Target, a BON domain-containing protein from Bacillota: MWIRSQNGNILAYCQTLGFSEDGYGIAEVRDNCILILGDYETPEQAKYVMDMISQSVGHQVGVFQMPKEVRL

Starting binder, a 91-residue minibinder: MSEIEKRAEKIIKEVDRRMEEENFSGYQEVVELINSVFSEYGLPPLTEEEVEEAIYIAINVQGFSESEADDPEFLFQLARKLLRRVKKKLQ

The site on the target centred on a strand running from Ile36 to Asp39, with Tyr40 and Glu41 in the following loop and Pro43 in a helix. Gln6, Asn7, Glu21, Asp22 and Tyr24 contributed from other loops. Every structure and binding outcome here came from prediction, and nothing was measured. The starting binder, which could not be placed reliably on the target, served as the current lead.

Design 1 changed Arg84 to Met in binder helix 4. Without a dependable pose, the arginine had no assignable contacts. Applied to this binder, the substitution was predicted to be detrimental to binding, and it was dropped. The variant also lacked a pose, although losing a positive charge may have been unhelpful against an acidic site.

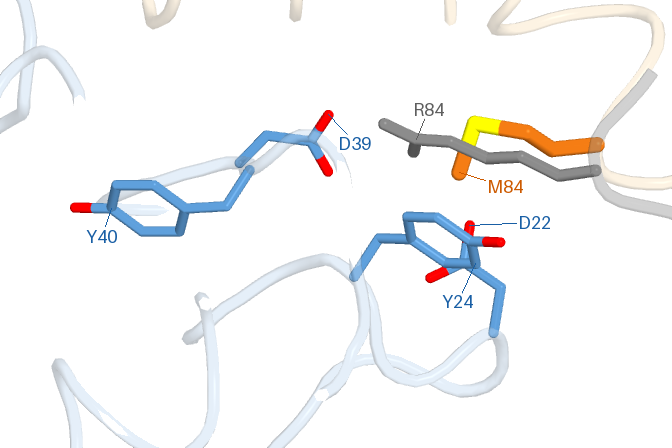
Arg84 to Met near target Asp22, Tyr24, Asp39 and Tyr40, with the old side chain gray, the new one orange and target residues blue. Each close-up shows one of several predicted models, with close polar atoms joined by dashes; only those that persist from model to model count as bonds in the text.

Design 2 changed Gln62 to Leu in helix 3, where the glutamine's partners were likewise unknown. According to the model, this likely diminished binding, and Gln62 stayed. Leucine removed a side chain capable of hydrogen bonding, but neither complex was settled enough to reveal a cause.

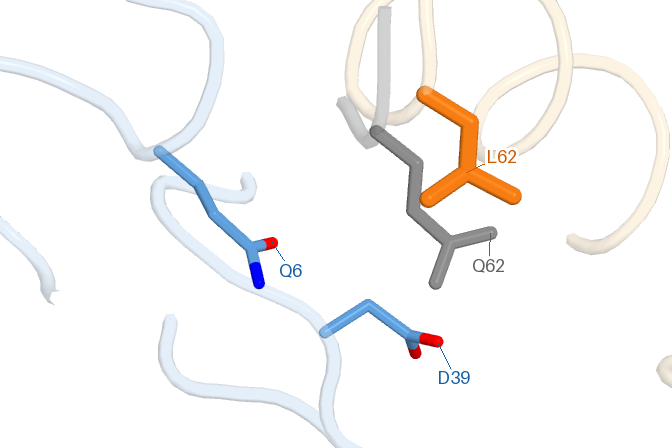
Gln62 to Leu, with target Gln6 and Asp39.

Design 3 changed Lys81 to Ala, at another helix 4 position without defined contacts. Predicted affinity decreased relative to the current lead, so the lysine was retained. The placement remained uncertain. As in design 1, the lost positive charge was a plausible reason.

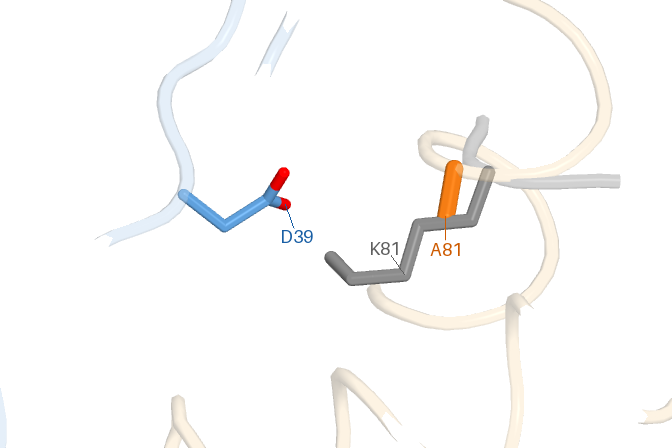
Lys81 to Ala, with target Asp39.

Design 4 changed Ile57 to Leu in helix 3. The isoleucine had no identifiable partner. This variant was predicted to bind the target far better, and it became the current lead. A credible pose emerged, with Leu57 resting against target Asp39. Leucine branches farther from the backbone than isoleucine and suits helices better, so it may have both steadied the helix and fitted the target strand more closely.

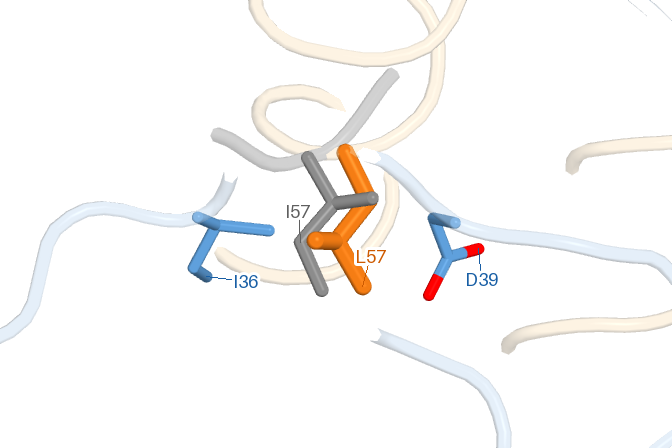
Ile57 to Leu, with target Ile36 and Asp39.

Design 5 combined Ile12 to Met in helix 1 with Gln77 to Lys and Leu83 to Ala in helix 4. Gln77 had lain against target Glu41 and hydrogen-bonded to it, while the other two made no lasting target contact. With these substitutions introduced, computed affinity rose, and all three were carried forward.

Lys77 formed a salt bridge with Glu41, Met12 grazed target Tyr24, and Ala83 stayed out of contact. Elsewhere, binder Arg80 paired with Glu41, Lys87 hydrogen-bonded to Tyr24, and Gln62 hydrogen-bonded to the target's Asp39 backbone. Binder Arg84 lost its hydrogen bond to the target's Tyr40 backbone. Better charge pairing was a reasonable explanation, but no substitution could be credited alone.

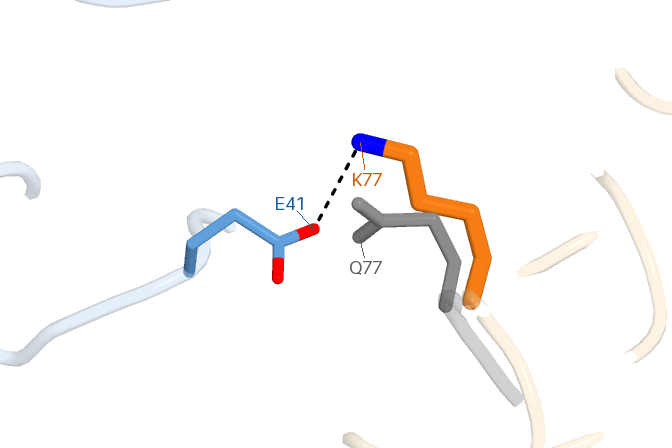
Gln77 to Lys, with target Glu41.

Design 6 combined Lys77 to Gln, Arg80 to Gln and Arg84 to Met, all in helix 4. Lys77 and Arg80 had formed salt bridges with target Glu41, while Arg84 had bridged target Asp22 and Asp39 and leaned on Tyr24. Binding was expected to decrease sharply relative to the current lead, and the design was discarded. No reliable pose survived. Neutral side chains could not replace those salt bridges, which suggested that the basic face of this helix anchored the complex, though each residue's share was unresolved.

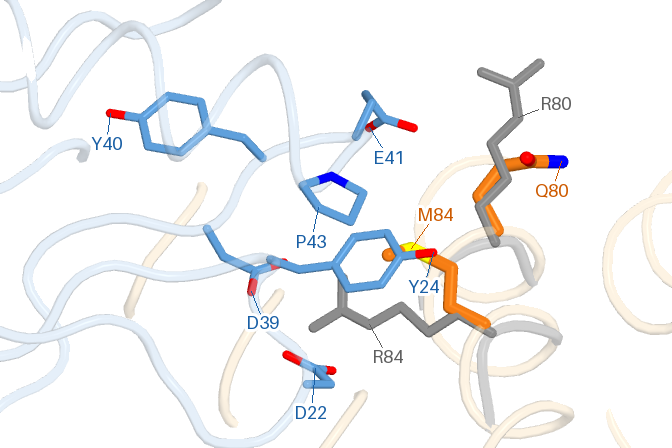
Arg84 to Met and Arg80 to Gln, laid onto the earlier design's pose, with target Asp22, Tyr24, Asp39 and Glu41.

Design 7 changed Asn60 to Asp in helix 3. The asparagine had hydrogen-bonded to target Asn7 through its own backbone. The substitution was predicted to be beneficial for binding and joined the current lead. Asp60 made the same backbone bond, so the contacts did not explain the gain.

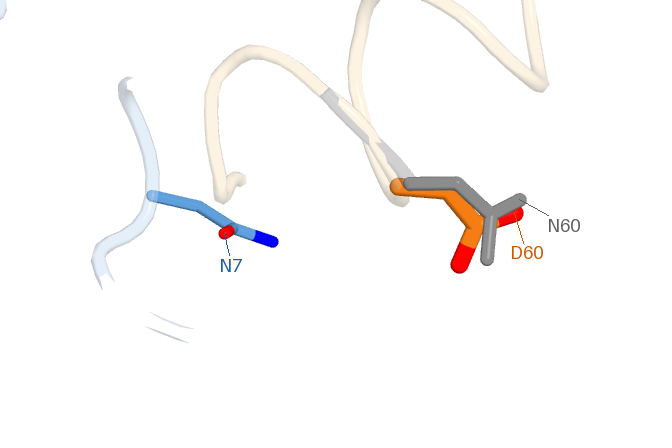
Asn60 to Asp, with target Asn7.

Design 8 changed Ile59 to Asn in helix 3, where the isoleucine had only brushed target Asn7. The model indicated that this likely weakened binding, and Ile59 stayed. Asn59 brushed Asn7 too, and binder Leu57 gained packing against target Ile36. The cost may have been internal, since asparagine is more polar and less favorable in a helix.

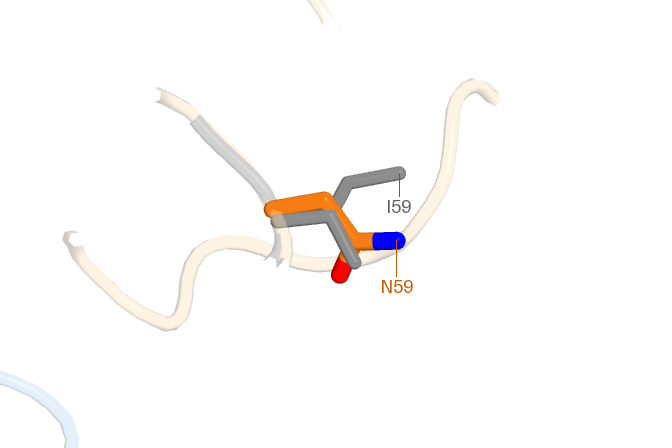
Ile59 to Asn, with no target residue close enough to draw.

Design 9 changed Glu53 to Tyr in helix 3. The glutamate had no persistent target contact. With the current lead as reference, predicted affinity increased, and Tyr53 was adopted. The tyrosine lightly touched target Ile36, and binder Gln62 now packed against target Asp39. An aromatic ring beside a hydrophobic strand residue may have helped, as may removing a negative charge near an acidic surface.

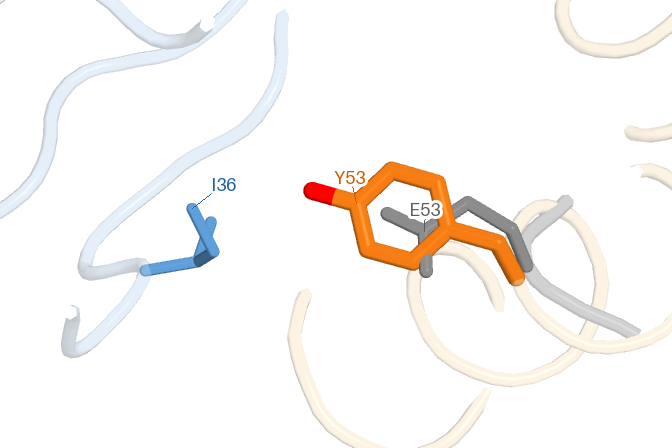
Glu53 to Tyr, with target Ile36.

Design 10 combined Ile55 to Met and Gln62 to Arg in helix 3 with Lys88 to Arg in helix 4. Ile55 had no regular target partner. Gln62 had packed against target Asp39 and bonded to its backbone, and Lys88 had both packed and formed a salt bridge with target Glu21. This variant was predicted to bind worse, and none of it was kept.

Met55 remained out of contact, and Arg88 kept the salt bridge without the packing. Arg62 left Asp39 for a salt bridge with target Glu69 and backbone-mediated hydrogen bonds with target Lys68, whose positive charge lay close to its own. The loss could not be assigned to one substitution.

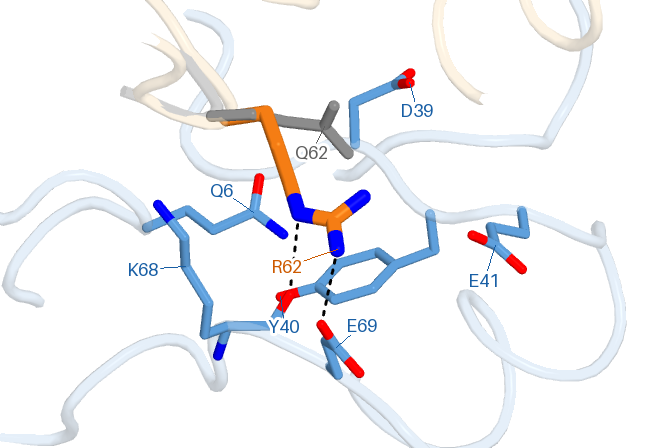
Gln62 to Arg, with target Gln6, Asp39, Lys68 and Glu69.

Design 11 changed Gln62 to Arg alone, again replacing the residue that sat against target Asp39. With arginine introduced, modelled affinity fell, and the current lead stood. Arg62 kept a hydrogen bond to the Asp39 backbone but no longer packed there, instead lying against target Gln6 and bonding with Lys68. Extra hydrogen bonds thus brought no predicted advantage, perhaps because the long, positive side chain fitted this spot poorly.

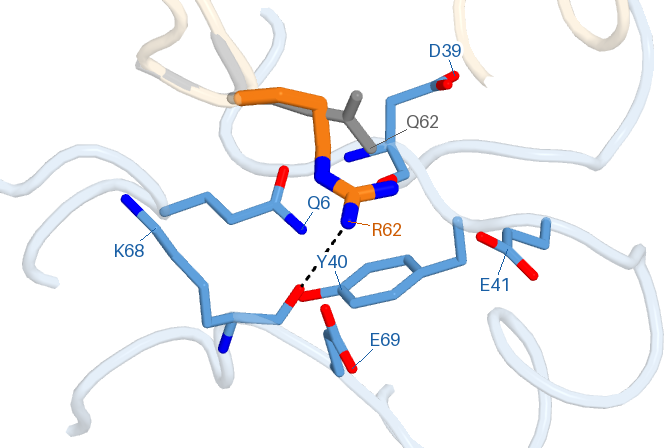
Gln62 to Arg alone, with target Gln6, Asp39 and Lys68.

Design 12 changed Asp60 to Pro, at the helix 3 position whose backbone bonded to target Asn7. Binding was expected to drop far below that of the current lead, and Asp60 was retained. The binder could no longer be placed with confidence. Proline lacks an amide hydrogen and restricts the backbone, so it probably distorted the geometry that both asparagine and aspartate had allowed.

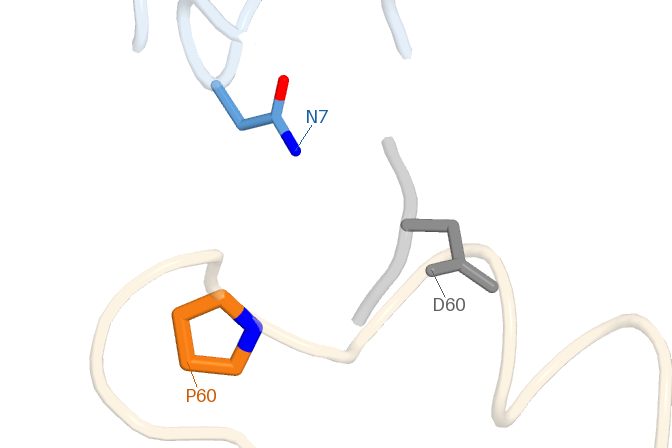
Asp60 to Pro, laid onto the earlier design's pose, with target Asn7.

Design 13 changed Ala69 to Glu in a binder loop that made no steady target contact at this position. The substitution was predicted to be neutral for binding and was not adopted. The glutamate found no partner either, presumably remaining in solvent. Binder Gln62 gained a backbone hydrogen bond to target Lys68, without evident benefit.

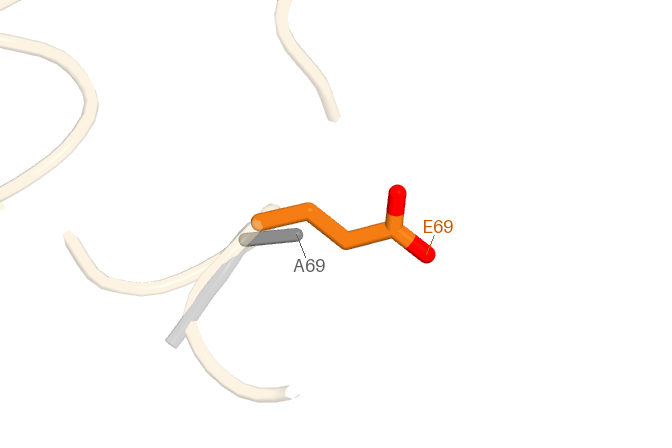
Ala69 to Glu, with no target residue close enough to draw.

Design 14 changed Lys10 to Glu in helix 1, where the lysine had not engaged the target. By the model's account, this likely had no effect on binding, and Lys10 stayed. Glu10 also made no contact. Charge reversal seemed tolerable away from the interface.

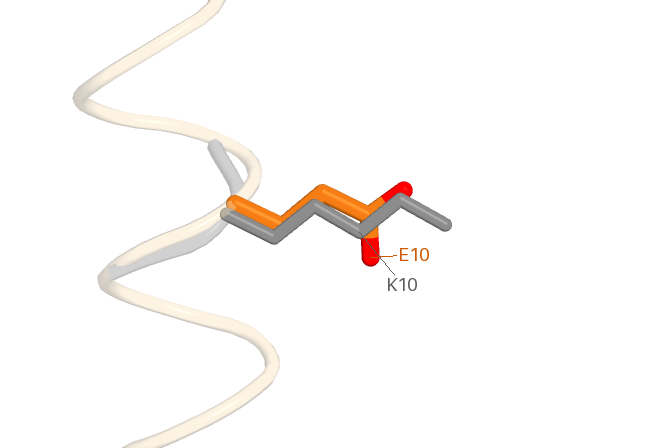
Lys10 to Glu, with no target residue in range.

Design 15 changed Asn23 to Lys, at a binder loop position with no lasting target partner. Predicted affinity was maintained, leaving the current lead unchanged. Lys23 reached no target residue, suggesting that extra positive charge was of little use without an acidic partner nearby.

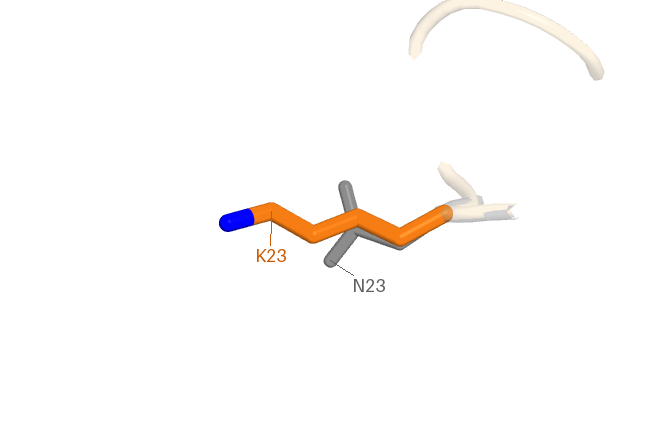
Asn23 to Lys, with no target residue near enough to show.

Design 16 changed Met12 to Ser in helix 1. The methionine had just reached target Tyr24. This variant was predicted to bind worse and was set aside. Ser12 made no steady contact, and binder Lys87 lost its hydrogen bond to Tyr24. A larger hydrophobic side chain may have supported the packing that held helix 4 beside that tyrosine.

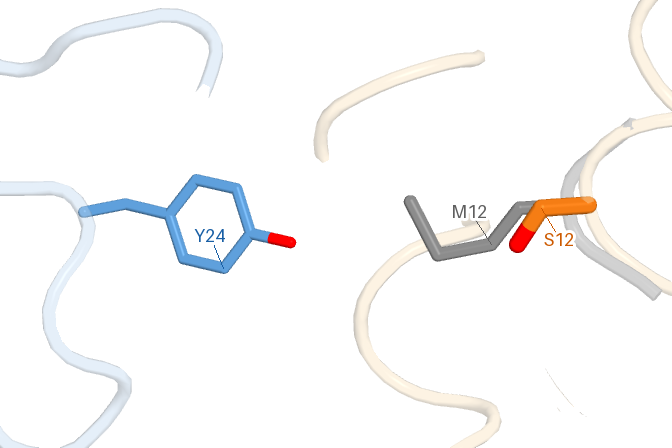
Met12 to Ser, with target Tyr24.

Design 17 combined Gln62 to Arg with the binder loop substitutions Asp70 to Asn and Asp71 to Thr. Gln62 had contacted target Asp39, whereas neither aspartate had a stable target partner. With these introduced, computed affinity fell, and the design was dropped. Asn70 and Thr71 stayed out of contact. Arg62 again paired with target Glu69 and bonded to Lys68, close to its like charge. Given design 11, the arginine was the likely cause, and removing the loop charges did not compensate.

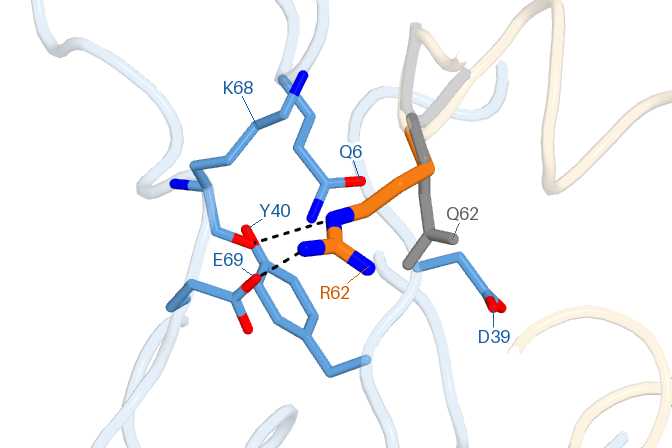
Gln62 to Arg, with target Asp39, Lys68 and Glu69.

Design 18 changed Gln62 to Glu, replacing the amide that had packed and hydrogen-bonded at target Asp39. Binding was expected to stay level with the current lead, and Gln62 remained. Glu62 lost those contacts and sat near the negative charge of Asp39, but its backbone bonded to target Lys68. The glutamine's particular contacts therefore seemed dispensable. A polar side chain of that size may have mattered more, consistent with the poorer predictions for leucine and arginine.

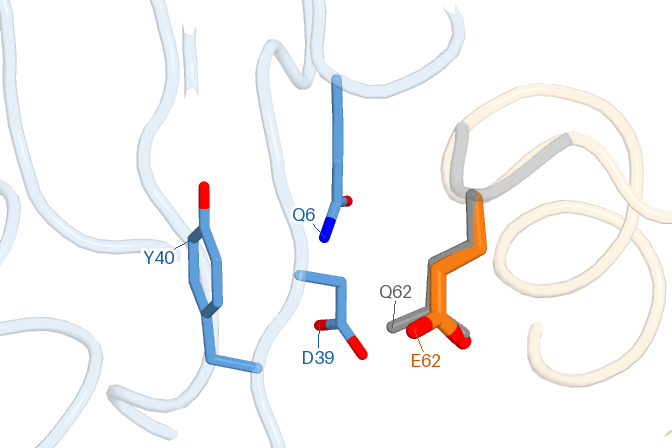
Gln62 to Glu, with target Gln6, Asp39 and Tyr40.

Design 19 changed Gly63 to Ser in the loop after helix 3, where the glycine had lightly touched target Asn7. The substitution was predicted to be strongly detrimental to binding, and Gly63 was kept. The variant had no trustworthy pose. Glycine may have allowed a backbone turn, or a close approach to Asn7, that serine could not.

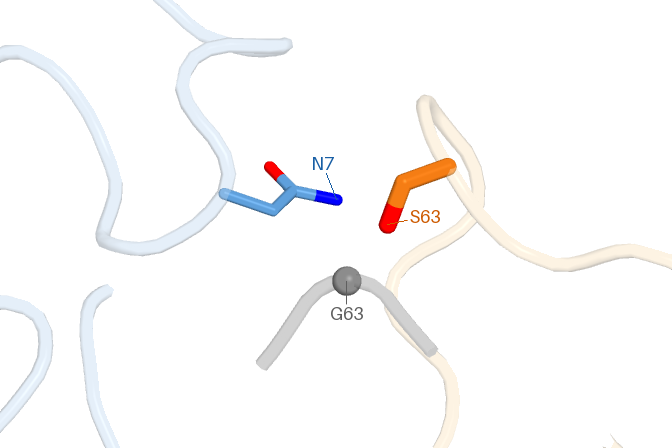
Gly63 to Ser, laid onto the earlier design's pose, with target Asn7.

The best overall was design 9, which carried Ile12 to Met, Glu53 to Tyr, Ile57 to Leu, Asn60 to Asp, Gln77 to Lys and Leu83 to Ala. It had a confidently modelled interface and was predicted to bind far better than the starting binder.

Final sequence: MSEIEKRAEKIMKEVDRRMEEENFSGYQEVVELINSVFSEYGLPPLTEEEVEYAIYLAIDVQGFSESEADDPEFLFKLARKLARRVKKKLQ

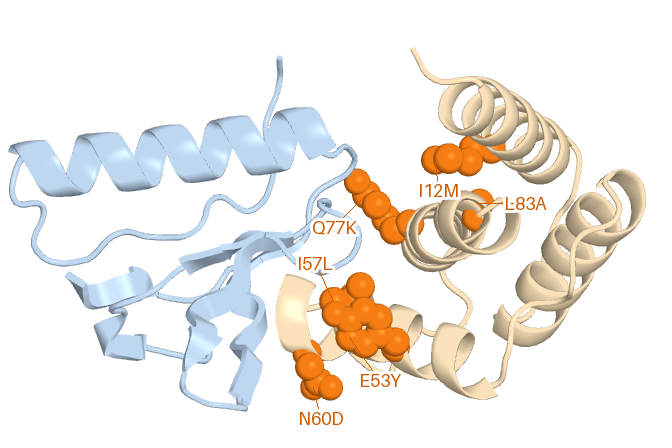
The whole final complex, with the target pale blue, the binder pale orange and side chains that differ from the start as orange spheres.

The predictions favored a binder that met the target's acidic residues with a basic face on helix 4. Lys77 and Arg80 paired with target Glu41, Lys81 with Asp39, Arg84 with Asp22 and Asp39, and Lys88 with Glu21. Target Tyr24 took packing from Arg84 and a hydrogen bond from Lys87, apparently helped by methionine at binder position 12.

On helix 3, they favored close fit and an undisturbed backbone. Leu57 lay against target Asp39, while Val61 packed on target Ile36 and Gly38, and the backbones of Asp60 and Val61 bonded to target Asn7. The preferred supporting residues were tyrosine at 53, isoleucine at 59, glutamine or glutamate at 62 and glycine at 63.

The predictions argued against neutralizing the basic face, and against proline at 60, serine at 12 or 63, asparagine at 59 and arginine at 62. Charge changes at binder positions 10, 23 and 69, away from the interface, made little predicted difference.